Biochemist: The target is the calponin-homology (CH) domain of sperm flagellar protein 1 from Xenopus laevis, with this sequence: EETMQELYTWVDTIPLSRPKRNIARDFSDGVLTAELVKFYFPKLVEMHNYVPANSTTQKLSNWTILNRKVLSKLSFSVPDDVIRKIVQCSPGVVELVLNTLRQKIEEKQ

The binder is a nanobody, which starts as: QLQLVESGGGLVQAGGSMRLSCAASRNLFVYEVGWHRQAPGKQRELVAKIYSERTDYADSVKGRFTISRDNTKNTVYLQMNSLKVEDTAVYYCAALDLLIRRTYWGQGTQVTVSS

Computed backbone of the complex, before any changes:
């Protein structure tokens, strides 16, 4: 509850390319997550790897690349079945990953 | 932090059955959950583990123990059938956070099998 509010407040401080109207939907393609990491660690993220997407296939590709090239550098990874739930916009799922991301970013700074 | 609370242990006669529960403080879908046991004077050993639809068991319990999960209750169960005196141990629930590779442990519950 308060942790989720802290997460939303944190995300709002970061300039993202798309509005945040529904976290599960807006983060489902992985691109905004890549933008979050790039804001803190520009050298870890090459944005050309991440294509804004509506299709399941492209969303899965983005998360798989993000997992391999970016999240691994932050000492965590998202299992394939969790990625599928994120892509399907399952409520509450991407927030868990974003909260972990917030913690890992703080640790690396 | 993830909190795990085991329950269901106690005294049971050999050949009997017992069901252990591991209640979690949050959803377990990013966790690999396992039951470990430690008998007096012995090292803690993995008994069974579950992630998603996949389960794995120690050879000593195959066919007698079943691990299962109820995601609506954030609970993992260990059904123990055909219990033997050798199954006497403290049983611990452990959850491995697959995002960060950190393990959380419960406090344990005693299972005693009498002959």
């Amino acid at each position: 509850e308060e942790t989720m509010q802290e997460l939303y407040t944190w995300v709002d401080t970061i300039p993202l390319s798309r509005p945040k109207r529904n976290i599960a939907r807006d983060f489902s393609d992985g691109v905004l997550t890549a933008e979050l990491v790039k804001f803190y660690f520009p050298k870890l993220v090459e944005m050309h790897n991440y294509v804004p997407a509506n299709s399941t296939t492209q969303k899965l590709s983005n998360w798989t690349i993000l997992n391999r090239k970016v999240l691994s550098k932050l000492s965590f990874s998202v299992p394939d079945d969790v990625i599928r739930k994120i892509v399907q916009c399952s409520p509450g799922v991407v927030e868990l990953v974003l909260n972990t991301l917030r913690q890992k970013i703080e640790e690396k700074q | 932090q993830l909190q795990l609370v085991e329950s269901g242990g106690g005294l049971v006669q050999a050949g009997g059955s017992m069901r252990l529960s591991c209640a979690a403080s949050r959803n377990l879908f990013v966790y690999e959950v396992g039951w470990h046991r430690q008998a007096p004077g012995k090292q803690r050993e993995l008994v069974a583990k579950i992630y998603s639809e996949r389960t794995d068991y120690a050879d000593s319990v195959k066919g007698r123990f079943t691990i299962s999960r109820d995601n609506t209750k954030n609970t993992v169960y260990l059904q123990m059938n055909s219990l033997k005196v050798e199954d006497t141990a403290v049983y611990y629930c452990a959850a491995l956070d697959l995002l960060i590779r950190r393990t959380y442990w419960g406090q344990g519950t005693q299972v005693t099998v009498s002959s």

Where does it sit?

Structural biologist: On a site formed by target helices and loops, including the stretch from Ser75 to Lys85 and a helical face bearing Val93, Leu96, Val97, Thr100 and Lys104. All three nanobody CDR loops make contact. Numbering is sequential along each chain, with no antibody scheme. Every structure and binding effect here is a computed estimate that experiments would have to confirm.

Biochemist: Call the best design so far the template. What does F29K do to it?

Structural biologist: Predicted affinity is about the same, and the template stays. The binder's Phe29, in CDR1, rests against target Val93 and Leu96. Lysine brings a charge to that nonpolar patch, but it cannot be placed reliably, so the contacts don't explain the tolerance.

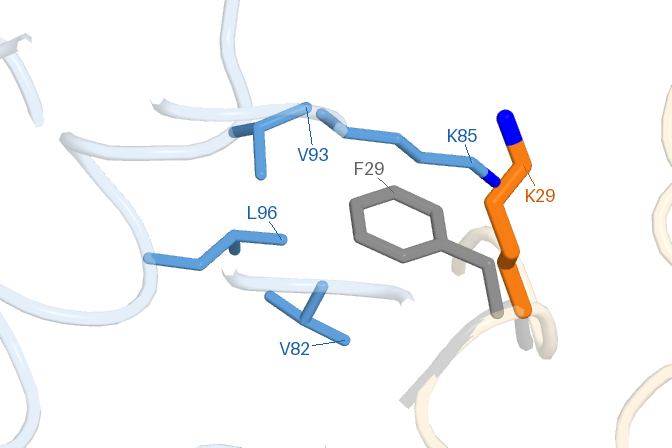
F29K is overlaid on the template's pose, with the old side chain gray, the new one orange, and target Val82, Lys85, Val93 and Leu96 blue. The close-ups each come from a single predicted structure, whose polar contacts are dashed; some don't hold up in repeat predictions, and the text doesn't count them.

Biochemist: What about Y51R with L99H?

Structural biologist: That mutant ranks worse. In the template, CDR2's Tyr51 hydrogen-bonds to target Asp81, while CDR3's Leu99 touches target Val78 and Thr100 and makes a backbone-to-backbone hydrogen bond with Ser77. The new contacts are uncertain, and neither substitution can be blamed alone.

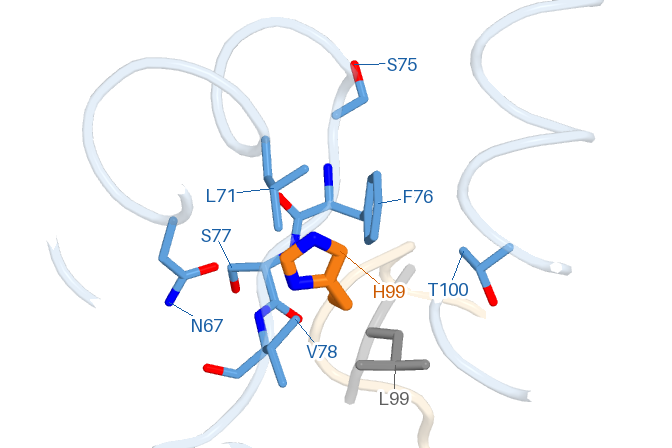
L99H is overlaid on the template's pose near target Ser77, Val78 and Thr100.

Biochemist: And V30H?

Structural biologist: It is expected to reduce affinity. Val30, in CDR1, only grazes target Val82. Histidine has no dependable placement, though its polar ring may be a poor partner for that nonpolar side chain.

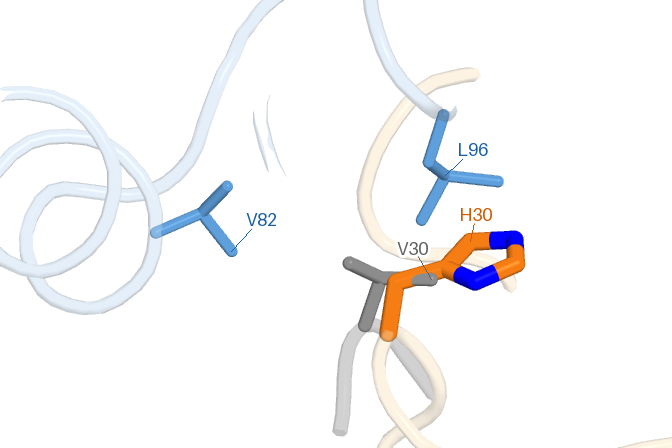
V30H is shown with target Val82 and Leu96.

Biochemist: How do F29W and L99Y fare together?

Structural biologist: They give a predicted loss. Both enlarge binder side chains that already touch the target, Phe29 at Val93 and Leu96, and Leu99 at Val78 and Thr100. Crowding is plausible, but the mutant's pose is unresolved.

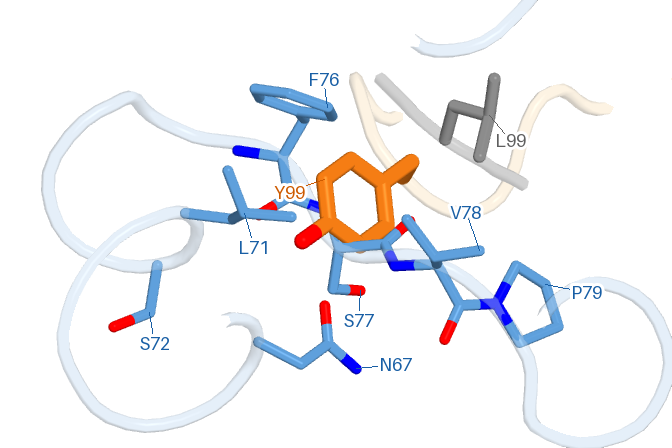
L99Y is superimposed on the template's pose beside target Phe76, Ser77 and Val78.

Biochemist: Suppose F29W comes with V30Y instead.

Structural biologist: This also ranks worse. Two bulky neighbours in CDR1 may not fit where the template meets target Val82, Val93 and Leu96, although there is no trustworthy pose to confirm it.

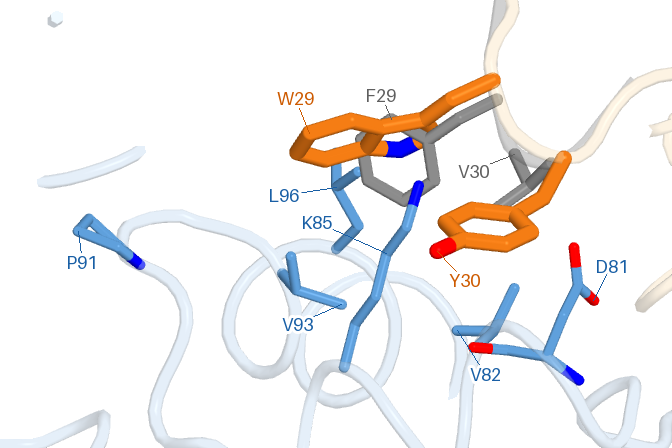
F29W and V30Y are laid onto the template's pose near target Val82, Val93 and Leu96.

Biochemist: What happens with L98F and L99Q?

Structural biologist: Affinity is expected to fall. In CDR3, Leu98 leans on target Pro79, and Leu99 on the adjacent Val78. One substitution adds a rigid ring and the other a polar amide. Either could disturb this nonpolar contact, but their positions are unclear.

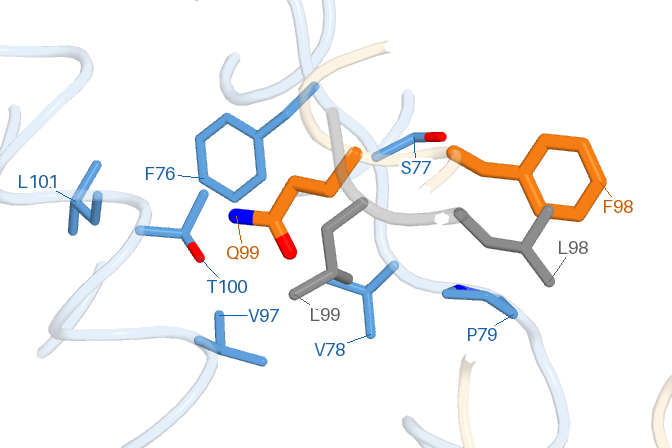
L98F and L99Q are overlaid on the template's pose by target Val78, Pro79 and Thr100.

Biochemist: And I100Y, one position along?

Structural biologist: A predicted loss. The binder's Ile100 lies against target Lys104, whose long side chain offers hydrocarbon surface below its charge. Tyrosine gets no firm placement; perhaps its longer, flat shape fits less well.

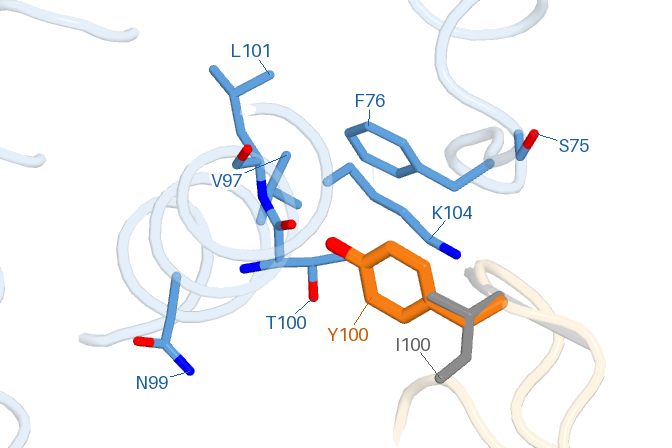
I100Y is superimposed on the template's pose near target Phe76, Thr100 and Lys104.

Biochemist: What does F29W do alone?

Structural biologist: It ranks worse, so it may have contributed to both earlier losses that included it. Its contacts are undetermined. Since lysine is tolerated here, I suspect the broad indole is awkward beside target Val93 and Leu96, where phenylalanine fits.

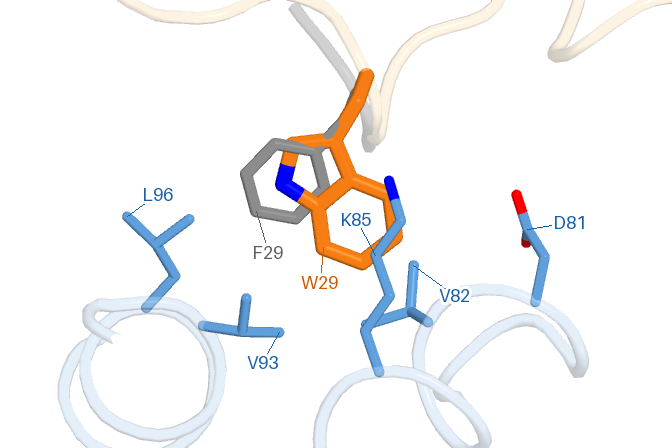
F29W is laid onto the template's pose with target Val82, Val93 and Leu96.

Biochemist: How about R26K with Y51Q?

Structural biologist: The pair is expected to reduce affinity. Arg26, in CDR1, has no lasting target contact, whereas Tyr51 both touches and hydrogen-bonds to target Asp81. That makes Y51Q the likelier cause, but it isn't isolated and the new pose is uncertain.

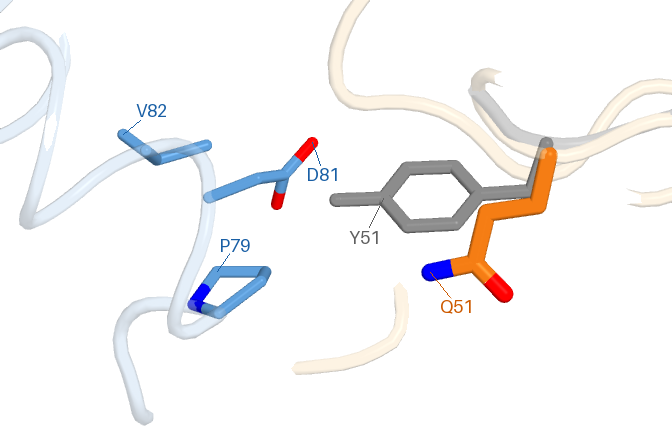
Y51Q is overlaid on the template's pose beside target Pro79, Asp81 and Val82.

Biochemist: What about L99N by itself?

Structural biologist: That brings a predicted loss. Asparagine keeps the backbone atoms that bond to target Ser77, but its short, polar side chain probably replaces leucine poorly against Val78 and Thr100. Whether the hydrogen bond survives is unknown, as no clear pose emerges.

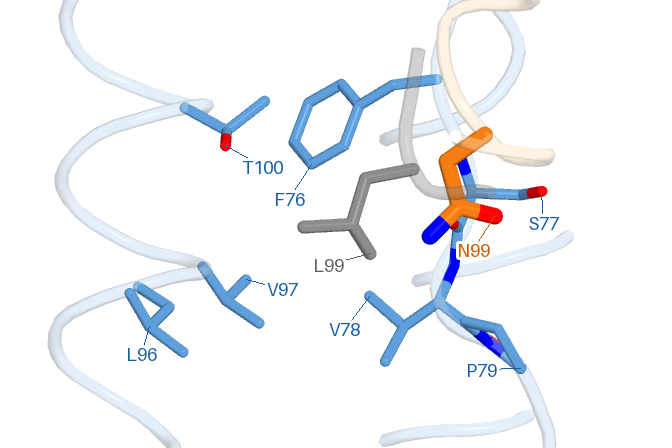
L99N is superimposed on the template's pose among target Ser77, Val78, Val97 and Thr100.

Biochemist: And L99E?

Structural biologist: It too ranks worse. Occupying leucine's place against target Val78 would mean stripping water from a carboxylate, which is costly. That is an inference, since glutamate's position is unsettled.

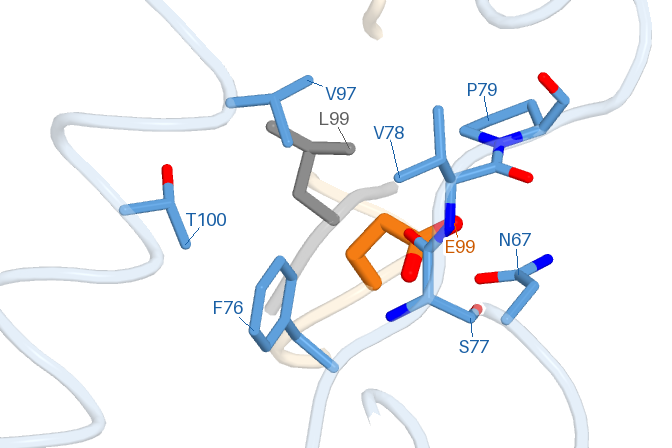
L99E is laid onto the template's pose near target Ser77, Val78 and Thr100.

Biochemist: What comes of F29L with T103E?

Structural biologist: A predicted gain, and this mutant becomes the template. Leu29 keeps phenylalanine's contacts with target Val93 and Leu96 using a smaller side chain. Binder position 103, in CDR3, has no persistent target contact as either threonine or glutamate. Leucine may fit more comfortably, but the effects can't be separated, and both substitutions carry forward.

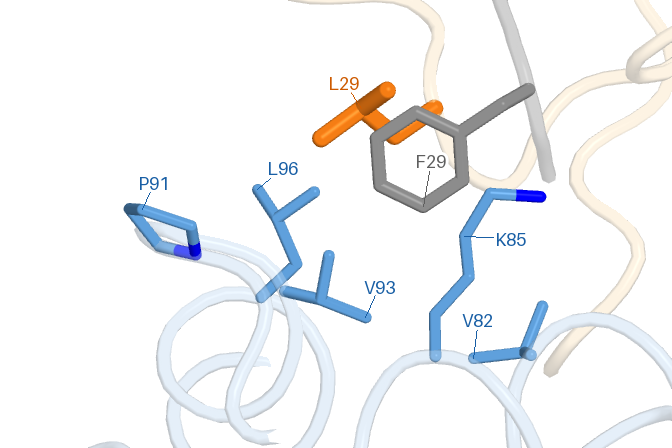
F29L is shown with target Val82, Val93 and Leu96.

Biochemist: On that template, what do Y51N and L98I do?

Structural biologist: They rank far worse. Here the binder's Tyr51 rests on target Asp81, and Leu98 on Pro79. Asparagine shortens the reach of one, while isoleucine moves the other's branch closer to the backbone. Both contacts might suffer, though the mutant has no reliable pose.

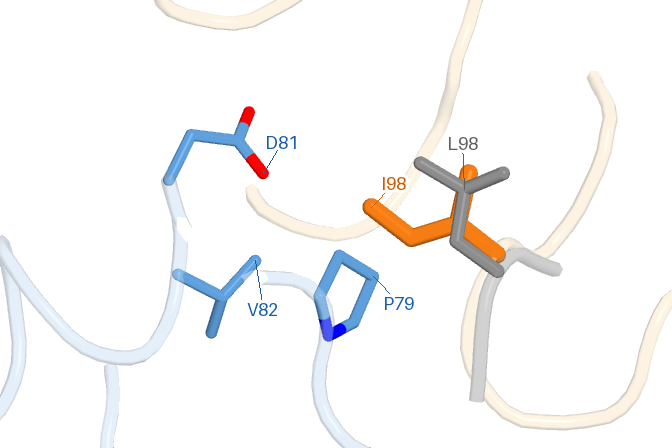
L98I appears beside target Pro79, Asp81 and Val82.

Biochemist: And L98I paired with I100M?

Structural biologist: That is expected to reduce affinity. Both CDR3 residues stay hydrophobic, so shape may matter where the template touches target Pro79 and Lys104. The new contacts are unresolved, as is each substitution's share.

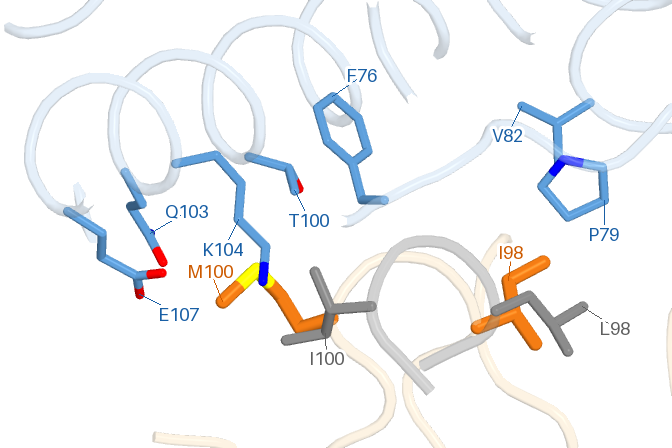
L98I and I100M are shown with target Pro79, Thr100 and Lys104.

Biochemist: What about S52D?

Structural biologist: It ranks worse. Ser52, in CDR2, hydrogen-bonds to target Lys85 in this template. Aspartate could in principle pair with that lysine, but no dependable pose shows it doing so, and the contacts leave the loss unexplained.

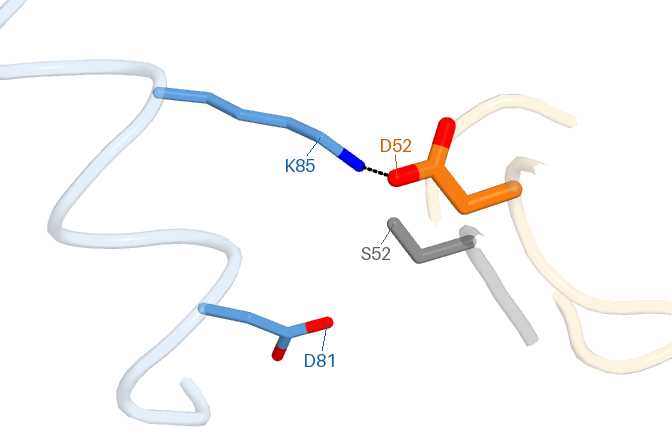
S52D appears with target Asp81 and Lys85.

Biochemist: How does V30L fare?

Structural biologist: It gives a large predicted gain and becomes the template. By now the binder's Val30 touches both target Val82 and Leu96, and Leu30 keeps those partners. Its extra carbon and longer reach probably fill the space between them more snugly, without the polar rings of histidine or tyrosine.

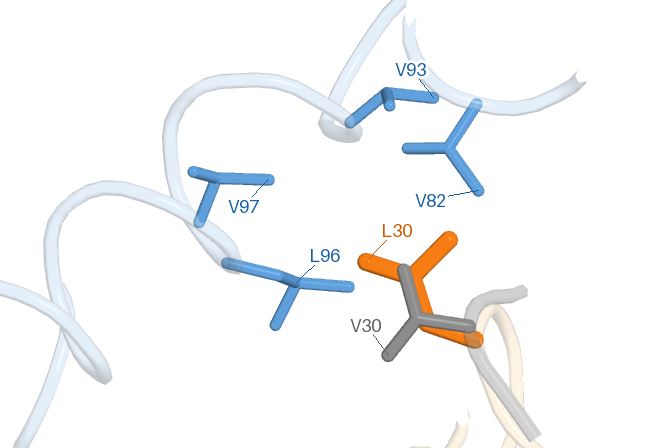
V30L is shown among target Val82, Val93, Leu96 and Val97.

Biochemist: With Leu30 in place, what does S52D do?

Structural biologist: Predicted affinity is essentially unchanged, so Ser52 stays. Aspartate now forms a salt bridge with target Lys85 in place of serine's hydrogen bond. The cost of dehydrating the charges may cancel their attraction. The same substitution can thus rank differently on different templates.

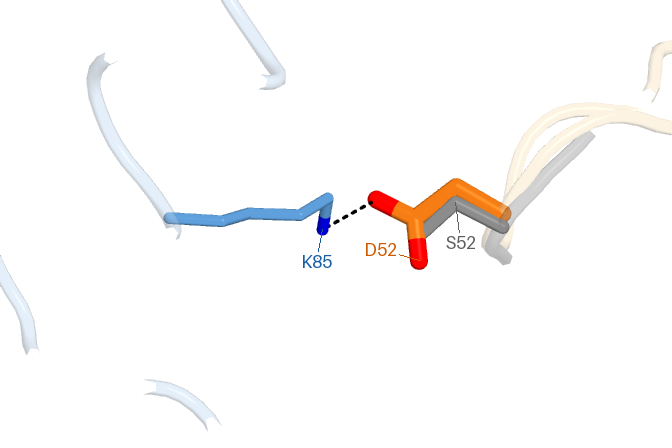
S52D is shown beside target Lys85.

Biochemist: And Y51R alone?

Structural biologist: It is expected to enhance affinity and joins the template. Tyr51's hydrogen bond and close contact with target Asp81 give way to a salt bridge from Arg51, so complementary charge is the likely benefit. This casts suspicion on L99H in the earlier pairing, although that template was different.

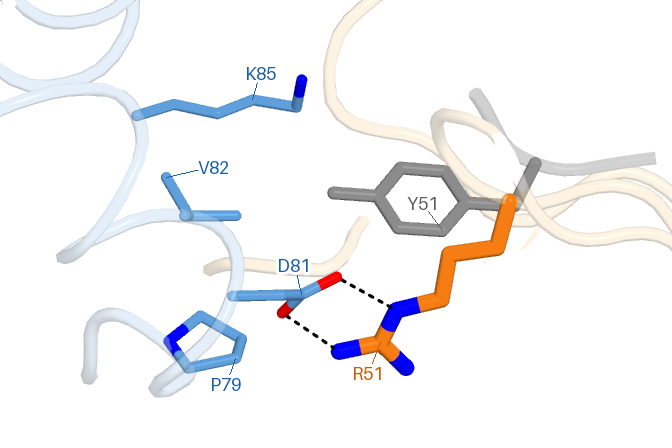
Y51R appears with target Pro79, Asp81, Val82 and Lys85.

Biochemist: What does L99F do?

Structural biologist: It produces a large predicted loss. The template's Leu99 nestles against target Val78, Val97 and Thr100, with its backbone bonded to Ser77. Phenylalanine cannot be placed with confidence. It is hydrophobic too, which suggests that this spot selects for size and shape as well.

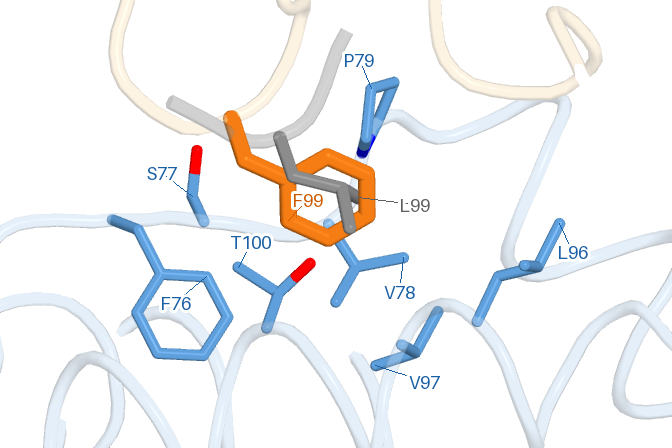
L99F is shown with target Ser77, Val78, Val97 and Thr100.

Biochemist: Which design comes out best overall?

Structural biologist: The one carrying F29L, V30L, Y51R and T103E. It ranks far better than the start, and its interface is predicted with confidence. Its sequence is: QLQLVESGGGLVQAGGSMRLSCAASRNLLLYEVGWHRQAPGKQRELVAKIRSERTDYADSVKGRFTISRDNTKNTVYLQMNSLKVEDTAVYYCAALDLLIRREYWGQGTQVTVSS

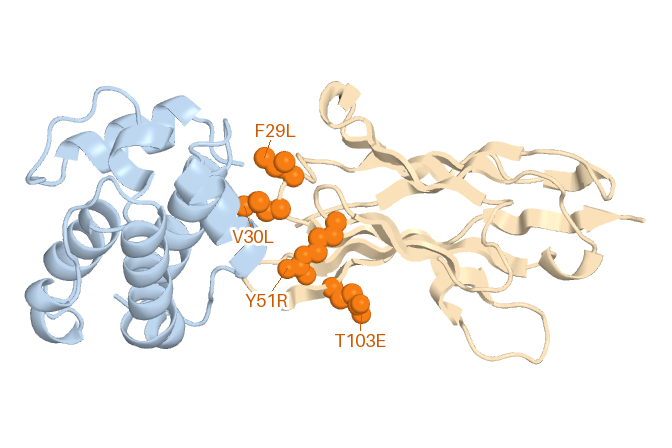
The whole final complex has the target in pale blue, the binder in pale orange, and side chains that differ from the start as orange spheres.

Biochemist: So what does this target want from a binder?

Structural biologist: The predictions favor well-fitted aliphatic side chains flanked by polar partners. In CDR1, that means Leu30 against target Val82 and Leu96, the clearest single predicted gain. Leu29 also touches target Leu96, though its benefit is never separated from that of Glu103. In CDR3, they favor Leu99 against target Val78, Val97 and Thr100, with its backbone bonded to Ser77, and Ile100 against Lys104. In CDR2, they favor a positive Arg51 opposite target Asp81, while a neutral Ser52 suffices for Lys85.

They argue against tryptophan at binder position 29, histidine at 30 and tyrosine at 100, and show no advantage for aspartate at 52. Keeping the binder's Leu98 is prudent, although it changes only in double mutants. Above all, they favor leaving Leu99 alone, since every mutant with a polar, charged or aromatic replacement there ranks worse.